The binder covered a patch of a bacterial GNAT acetyltransferase domain-containing protein where a helix, exposing leucines and a proline among basic residues, sits beside a lysine-rich loop.

Target sequence: MPTLHFEQIQALKLPLIKRFYKQHYPAAKPKSDELIIAAYQQEQIKAVVRFRTIAGSRLLTGMAVASTNRGQGIGYQLLIYCKEHIMKHMDYCFAYPHLTSFYGKGNFRILSLEQLPAELQLLLQRYQANGKDLIPMQYIEGLY

Starting 68-residue minibinder: NEEEEETEEDEERDRRRVNEAMRAILDKSPEARAEYKKIKGDELDYEKLLKDGPIIERVMKLLEAAQQ

This is the structural model for those sequences.
């Protein structure tokens, strides 16, 4: 597989990120105040993930791989890059059950609802009330 | 996997930040400004560039090179 290059995306490139999501994950709504990490291969964006600040915490959201490049381990490599260079205490994600083992490879571990900070509890409960079967997880620093 | 919808305030902030960054680059580089003008004339609205699919990559490469 050709080498991946990772970049923290600055505001100038937000239009490219919006175009990527429109094509590959239309439900995602990137914003300029999010920490956006992109994986490039052969000078093209192939995967994106974002960290959204919510009160004193960050929510990992919007993990997406280009539809033509799925199944090649790009999402895993982006997750590992983030584990090594970006993730910190008070980083969370909401995962569908079939993805909890994937996020576990990034040192995320399953939480109960009551262990979430208040603003994240409210957000998760709203998603669950809308029928999304999401499981909260937290990044655990130093876990191998 | 749906996220919260963007608010009008979010959209306006995003547009302003992108347009300001673009304008700053083009104001500092006459060469980049001349190349940009061949592509889009005097229009500095990135939201309209999002709708011009193939052109956005050319513009972003130009602006990125001019930042160096």

The binder's helices lay across target L12, L14, P15 and L16, and its first helix also met target K31, S32 and D33. Its acidic N-terminal loop reached toward target R50 and R126.

Nothing here was made or assayed, so all structures and binding effects are predictions. Each variant was built from, and compared with, the best design so far, called the template.

## Variant 1: E4D

Shortening binder E4 to aspartate was predicted to be neutral, so the template stayed. This loop residue gave up a salt bridge with target R126 and only grazed the surface, suggesting that the bridge mattered little.

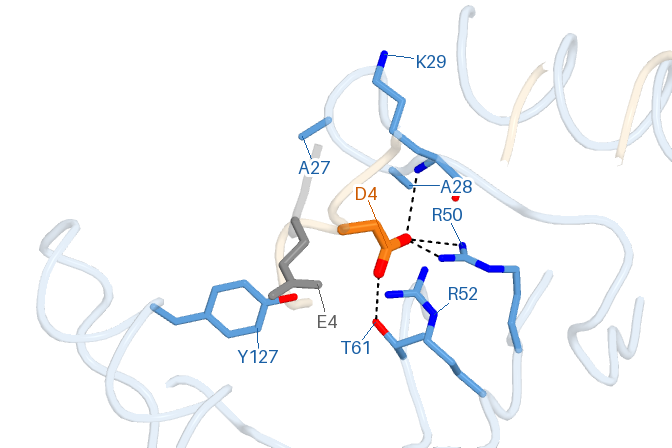
E4D near target K29, R52 and Y127, with the old binder overlaid on the new pose, the old side chain gray, the new one orange and target residues blue. Throughout, dashed lines are the polar contacts of just the one model drawn; the text goes by what most predictions agree on, which may be fewer bonds.

## Variant 2: R17E and M22I

Together, R17E and M22I in the binder's first helix were predicted to be beneficial, and both entered the template. E17 kept a hydrogen bond to target S32 but lost the arginine's packing and its bond to that serine's backbone. Position 22 only brushed target L12 before and after. These contacts did not explain the gain or show which change produced it.

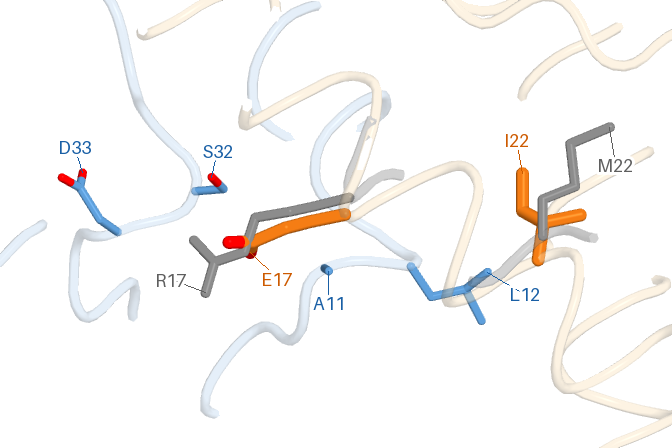
R17E and M22I beside target L12, S32 and D33.

## Variant 3: E3P

E3P had a neutral predicted effect and was not kept. Binder E3 had engaged target R50 and T61 in the starting model, but in this template it merely skimmed A27, as did the proline. There was apparently little to lose.

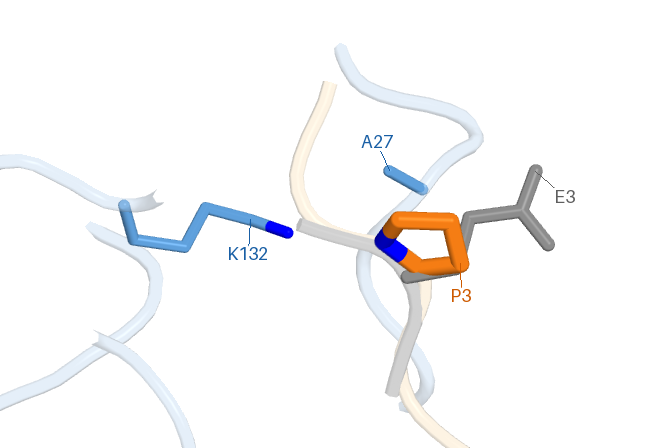
E3P with target A27 and K132.

## Variant 4: R13E and K51E

The charge reversals R13E and K51E were predicted to be strongly deleterious and were discarded. In the first helix, binder R13 had hydrogen-bonded to target S32 and formed a salt bridge with D33, whereas E13 put a negative charge beside that aspartate. Position 51, in the third helix, had no lasting contact either way. Repulsion from D33 is the likelier cause, though the changes were not separated.

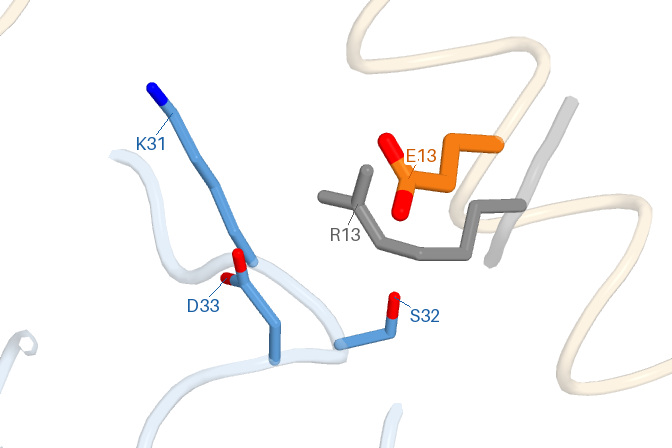
R13E beside target K31, S32 and D33.

## Variant 5: I56L

I56L, in the binder's fourth helix, was predicted to be beneficial and was carried forward. Isoleucine had rested against target P15 and L16, and leucine reached R19 as well, while binder Y46 regained contact with P15. Moving the side chain's branch point probably improved the fit against the target helix.

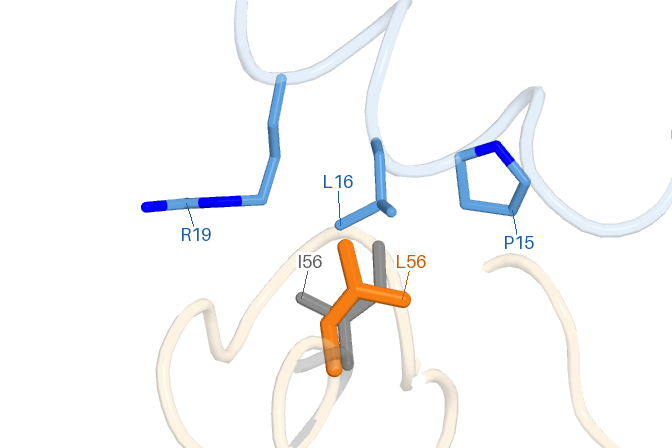
I56L against target P15, L16 and R19.

## Variant 6: E2D and E4D

The prediction for E2D with E4D was neutral, leaving the template unchanged. Binder E2 had leaned on target Y127 and K132. E4 by now filled the site once held by E3, lying along target A28 and K29, hydrogen-bonding to T61 and the A27 and K29 backbones, and forming salt bridges with R50 and R52. The aspartates lost nearly all of this, so the contacts did not account for the tolerance.

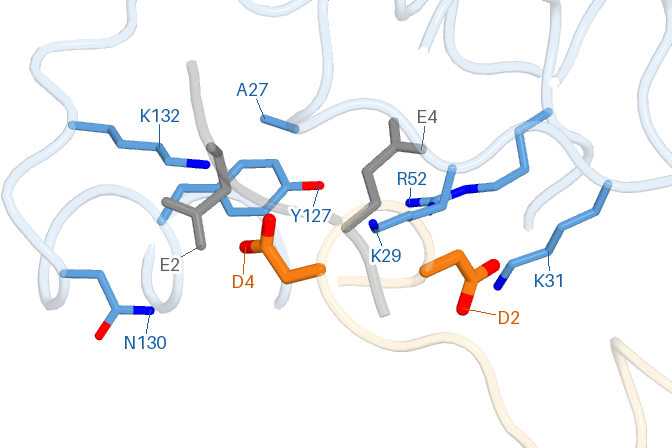
E2D and E4D near target A27, Y127 and K132.

## Variant 7: E4L

E4L was predicted to be deleterious and was dropped. Leucine lost the glutamate's polar network and only grazed target K29, although binder E3 moved in to pair with R50. Since aspartate had lost the same network without penalty, negative charge near this basic surface may matter more than any particular bond.

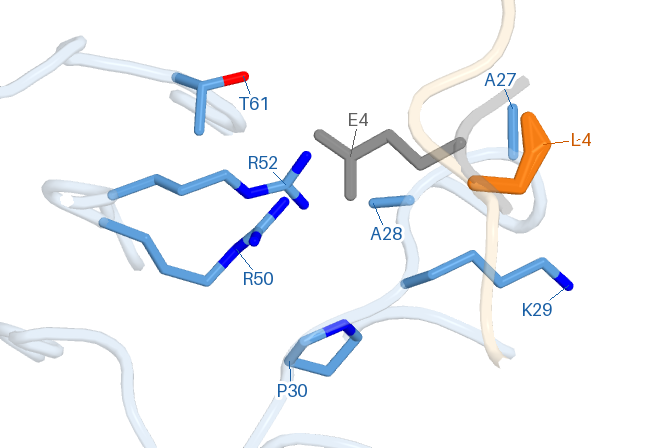
E4L among target K29, R50, R52 and T61.

## Variant 8: E17R

Restoring arginine with E17R was neutral in the prediction, and the template kept E17. Both residues hydrogen-bonded to target S32, with arginine also reaching its backbone. This indifference hints that M22I contributed the gain in variant 2, though the template had since acquired L56.

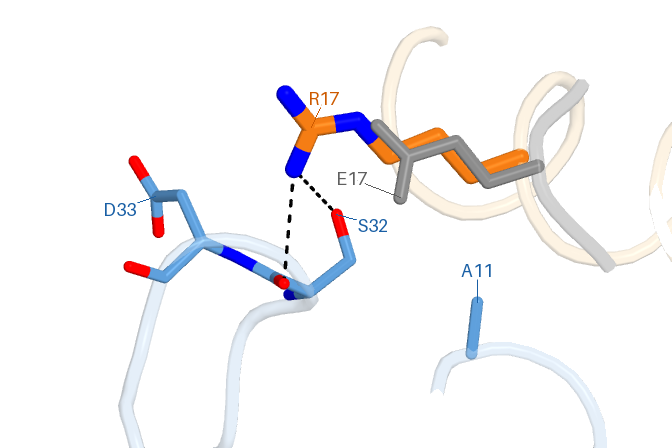
E17R beside target A11, S32 and D33.

## Variant 9: E3D, K40T and L56D

Combining E3D, K40T and L56D was predicted to be strongly deleterious, and none was retained. Binder D3 gained a salt bridge with target K132, and position 40, in the second helix, stayed out of the interface. D56 lost the leucine's contacts with target P15, L16 and R19, and binder Y46 and L50 also came away from P15. A charge in this hydrophobic cluster plausibly did the damage, although L56D was not tried alone.

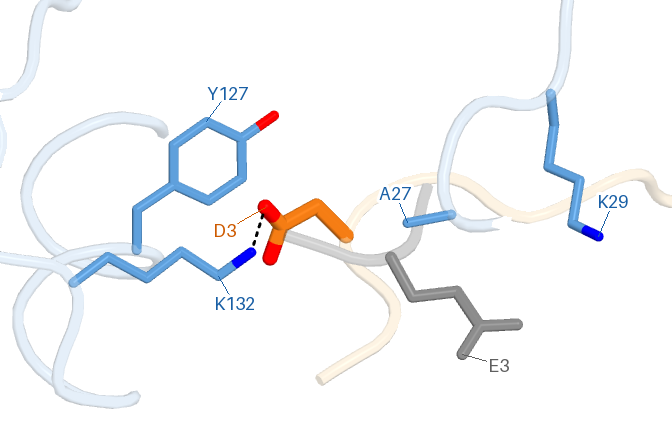
E3D with target A27, K29, Y127 and K132.

## Variant 10: E5Q, R13H and L50Q

E5Q, R13H and L50Q were jointly predicted to be deleterious, so the template stood. In the binder's loop, Q5 lost a backbone hydrogen bond to target K31. H13 still bonded to target S32 but no longer paired with D33. Q50, in the third helix, preserved packing against target P15 and K18 and added a backbone hydrogen bond to R19. The missing D33 bridge would fit variant 4, but any of the three changes could have contributed.

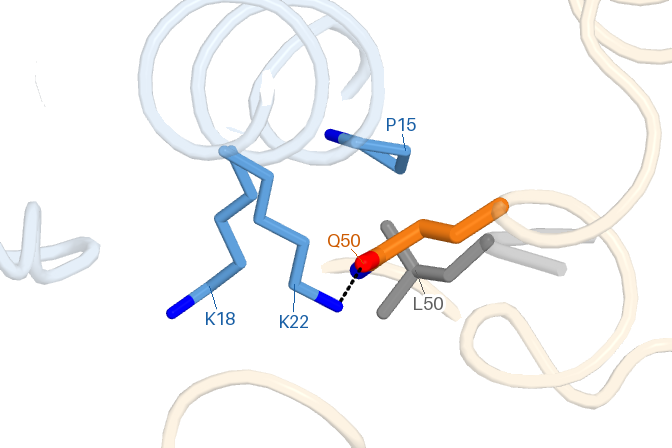
L50Q near target P15, K18 and K22.

## Variant 11: D14N

D14N, in the binder's first helix, was predicted to be neutral and was not adopted. Asparagine lost the salt bridge with target K18, but kept the L14 contact and S32 hydrogen bonds and added a bond to the P30 backbone. Hydrogen bonding seemed able to stand in for charge here.

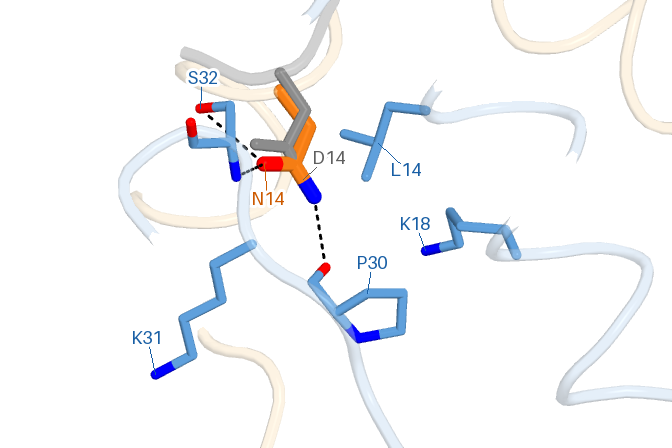
D14N among target L14, K18, P30 and S32.

## Variant 12: E3R and E4I

A deleterious effect was predicted for E3R with E4I, and both were set aside. Binder R3 lay against target K29, while I4 lost the glutamate's whole network. Binder E2 picked up target R50, but E5 lost its backbone bond to K31. As with E4L, a less acidic loop probably suited the basic surface less well.

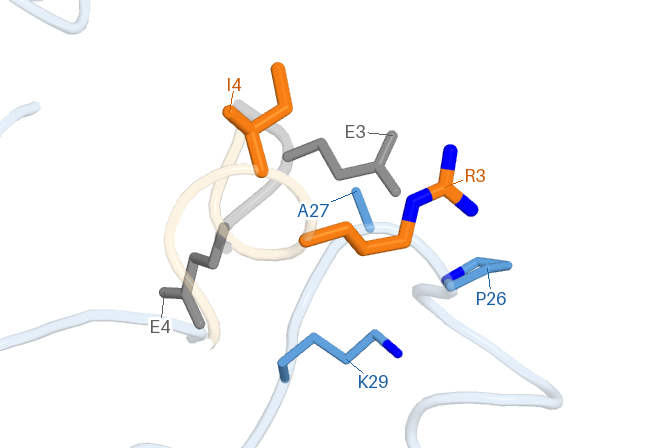
E3R and E4I near target P26, A27 and K29, with the old binder overlaid on the new pose.

## Variant 13: M60F

M60F, in the binder's fourth helix, was predicted to be strongly deleterious and was rejected. Methionine had nestled against target L12, P15 and L16, and phenylalanine exchanged P15 for K13. That modest shift hardly explained so large a penalty, though a rigid ring may fit poorly between these helices.

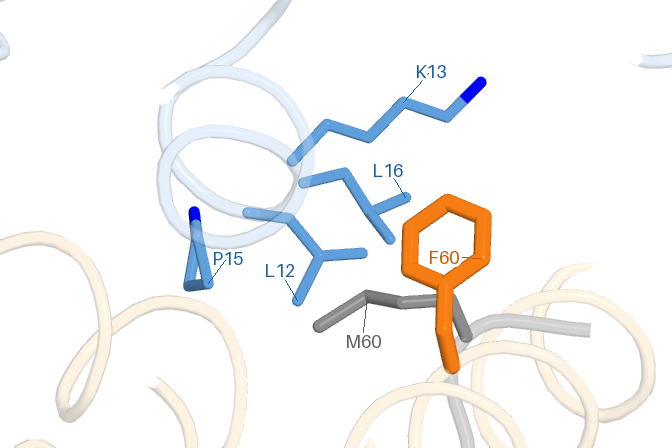
M60F against target L12, K13, P15 and L16.

## Variant 14: E6Y

Placing tyrosine in the binder's loop with E6Y was predicted to be beneficial, and this became the template. A salt bridge with target K18 gave way to a hydrogen bond, and Y6 settled against K29 and K31. Aromatic rings pack well along the hydrocarbon stems of lysines, which may explain the gain. Binder E5 also picked up a salt bridge with target R126.

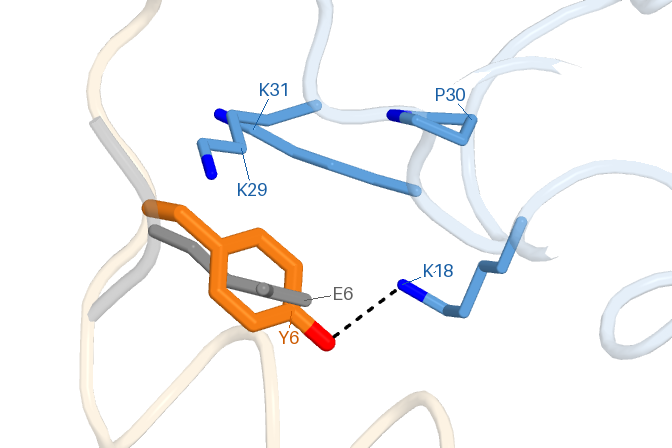
E6Y with target K18, K29 and K31.

## Variant 15: E3D, R33A and M60L

The trio E3D, R33A and M60L was predicted to be beneficial, and all three joined the template. Binder D3 touched target K29 and L60 touched L12 and L16, just as their predecessors had in the previous template. Binder position 33, in the second helix, made no persistent contact. Nearby, binder L49 gained target P15, and L50 bonded through its backbone to R19 as L56 left that residue. Subtle repacking is a possible cause, but no single change could be credited.

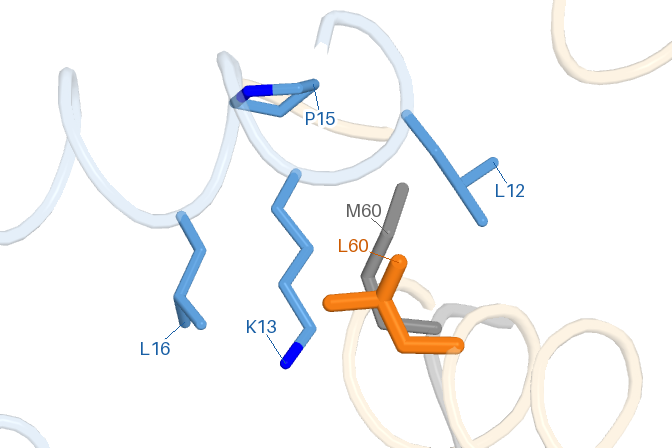
M60L against target L12, K13, P15 and L16.

## Variant 16: E4D

On this template, E4D was again predicted to be neutral, and E4 stayed. Aspartate lost the network around target K29, R50 and T61 and only brushed N130. Binder E2 took over a hydrogen bond to T61 and E5 paired with target R52, suggesting that neighbouring acids could compensate.

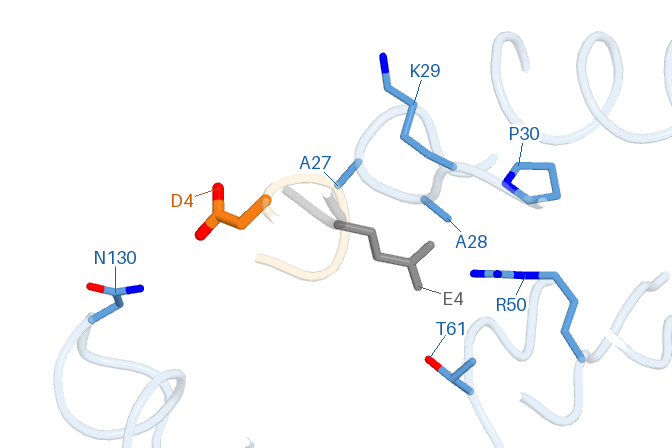
E4D near target K29, R50, T61 and N130.

## What this target wants

The best design was variant 15, whose predicted binding was far better than that of the start, with a confidently modelled interface. It carried E3D, E6Y, R17E, M22I, R33A, I56L and M60L.

Final sequence: NEDEEYTEEDEERDRREVNEAIRAILDKSPEAAAEYKKIKGDELDYEKLLKDGPILERVLKLLEAAQQ

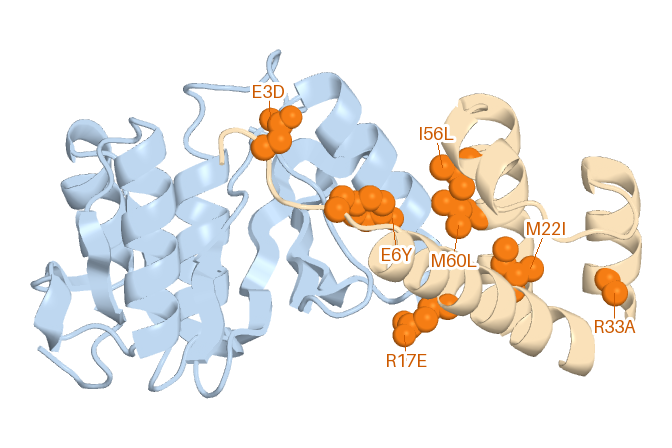
The final complex, with the target pale blue, the binder pale orange and side chains that differ from the start as orange spheres.

The predictions favored an aliphatic face over target L12, L14, P15 and L16, supplied by binder V18, A21, I25, L49, L50, L56, L60 and L63. Leucine was preferred to isoleucine at position 56, and leucine or methionine suited position 60. They argued against phenylalanine at 60 and, less directly, aspartate at 56.

Along the target loop, the models favored binder Y6 against target K29 and K31, and accepted either aspartate or asparagine at binder position 14 to bond with S32. Position 17 tolerated either charge. Binder R13 opposite target D33 looked worth keeping, since both variants that replaced it fared worse, albeit with other changes present. Salt bridges from binder D10 to target K31 and from E64 to K13 were present but never varied.

Finally, the predictions favored an acidic N-terminal loop facing target R50 and its basic neighbours. Its individual contacts shifted readily, and position 4 accepted glutamate or aspartate, but a hydrophobic residue there was disfavored.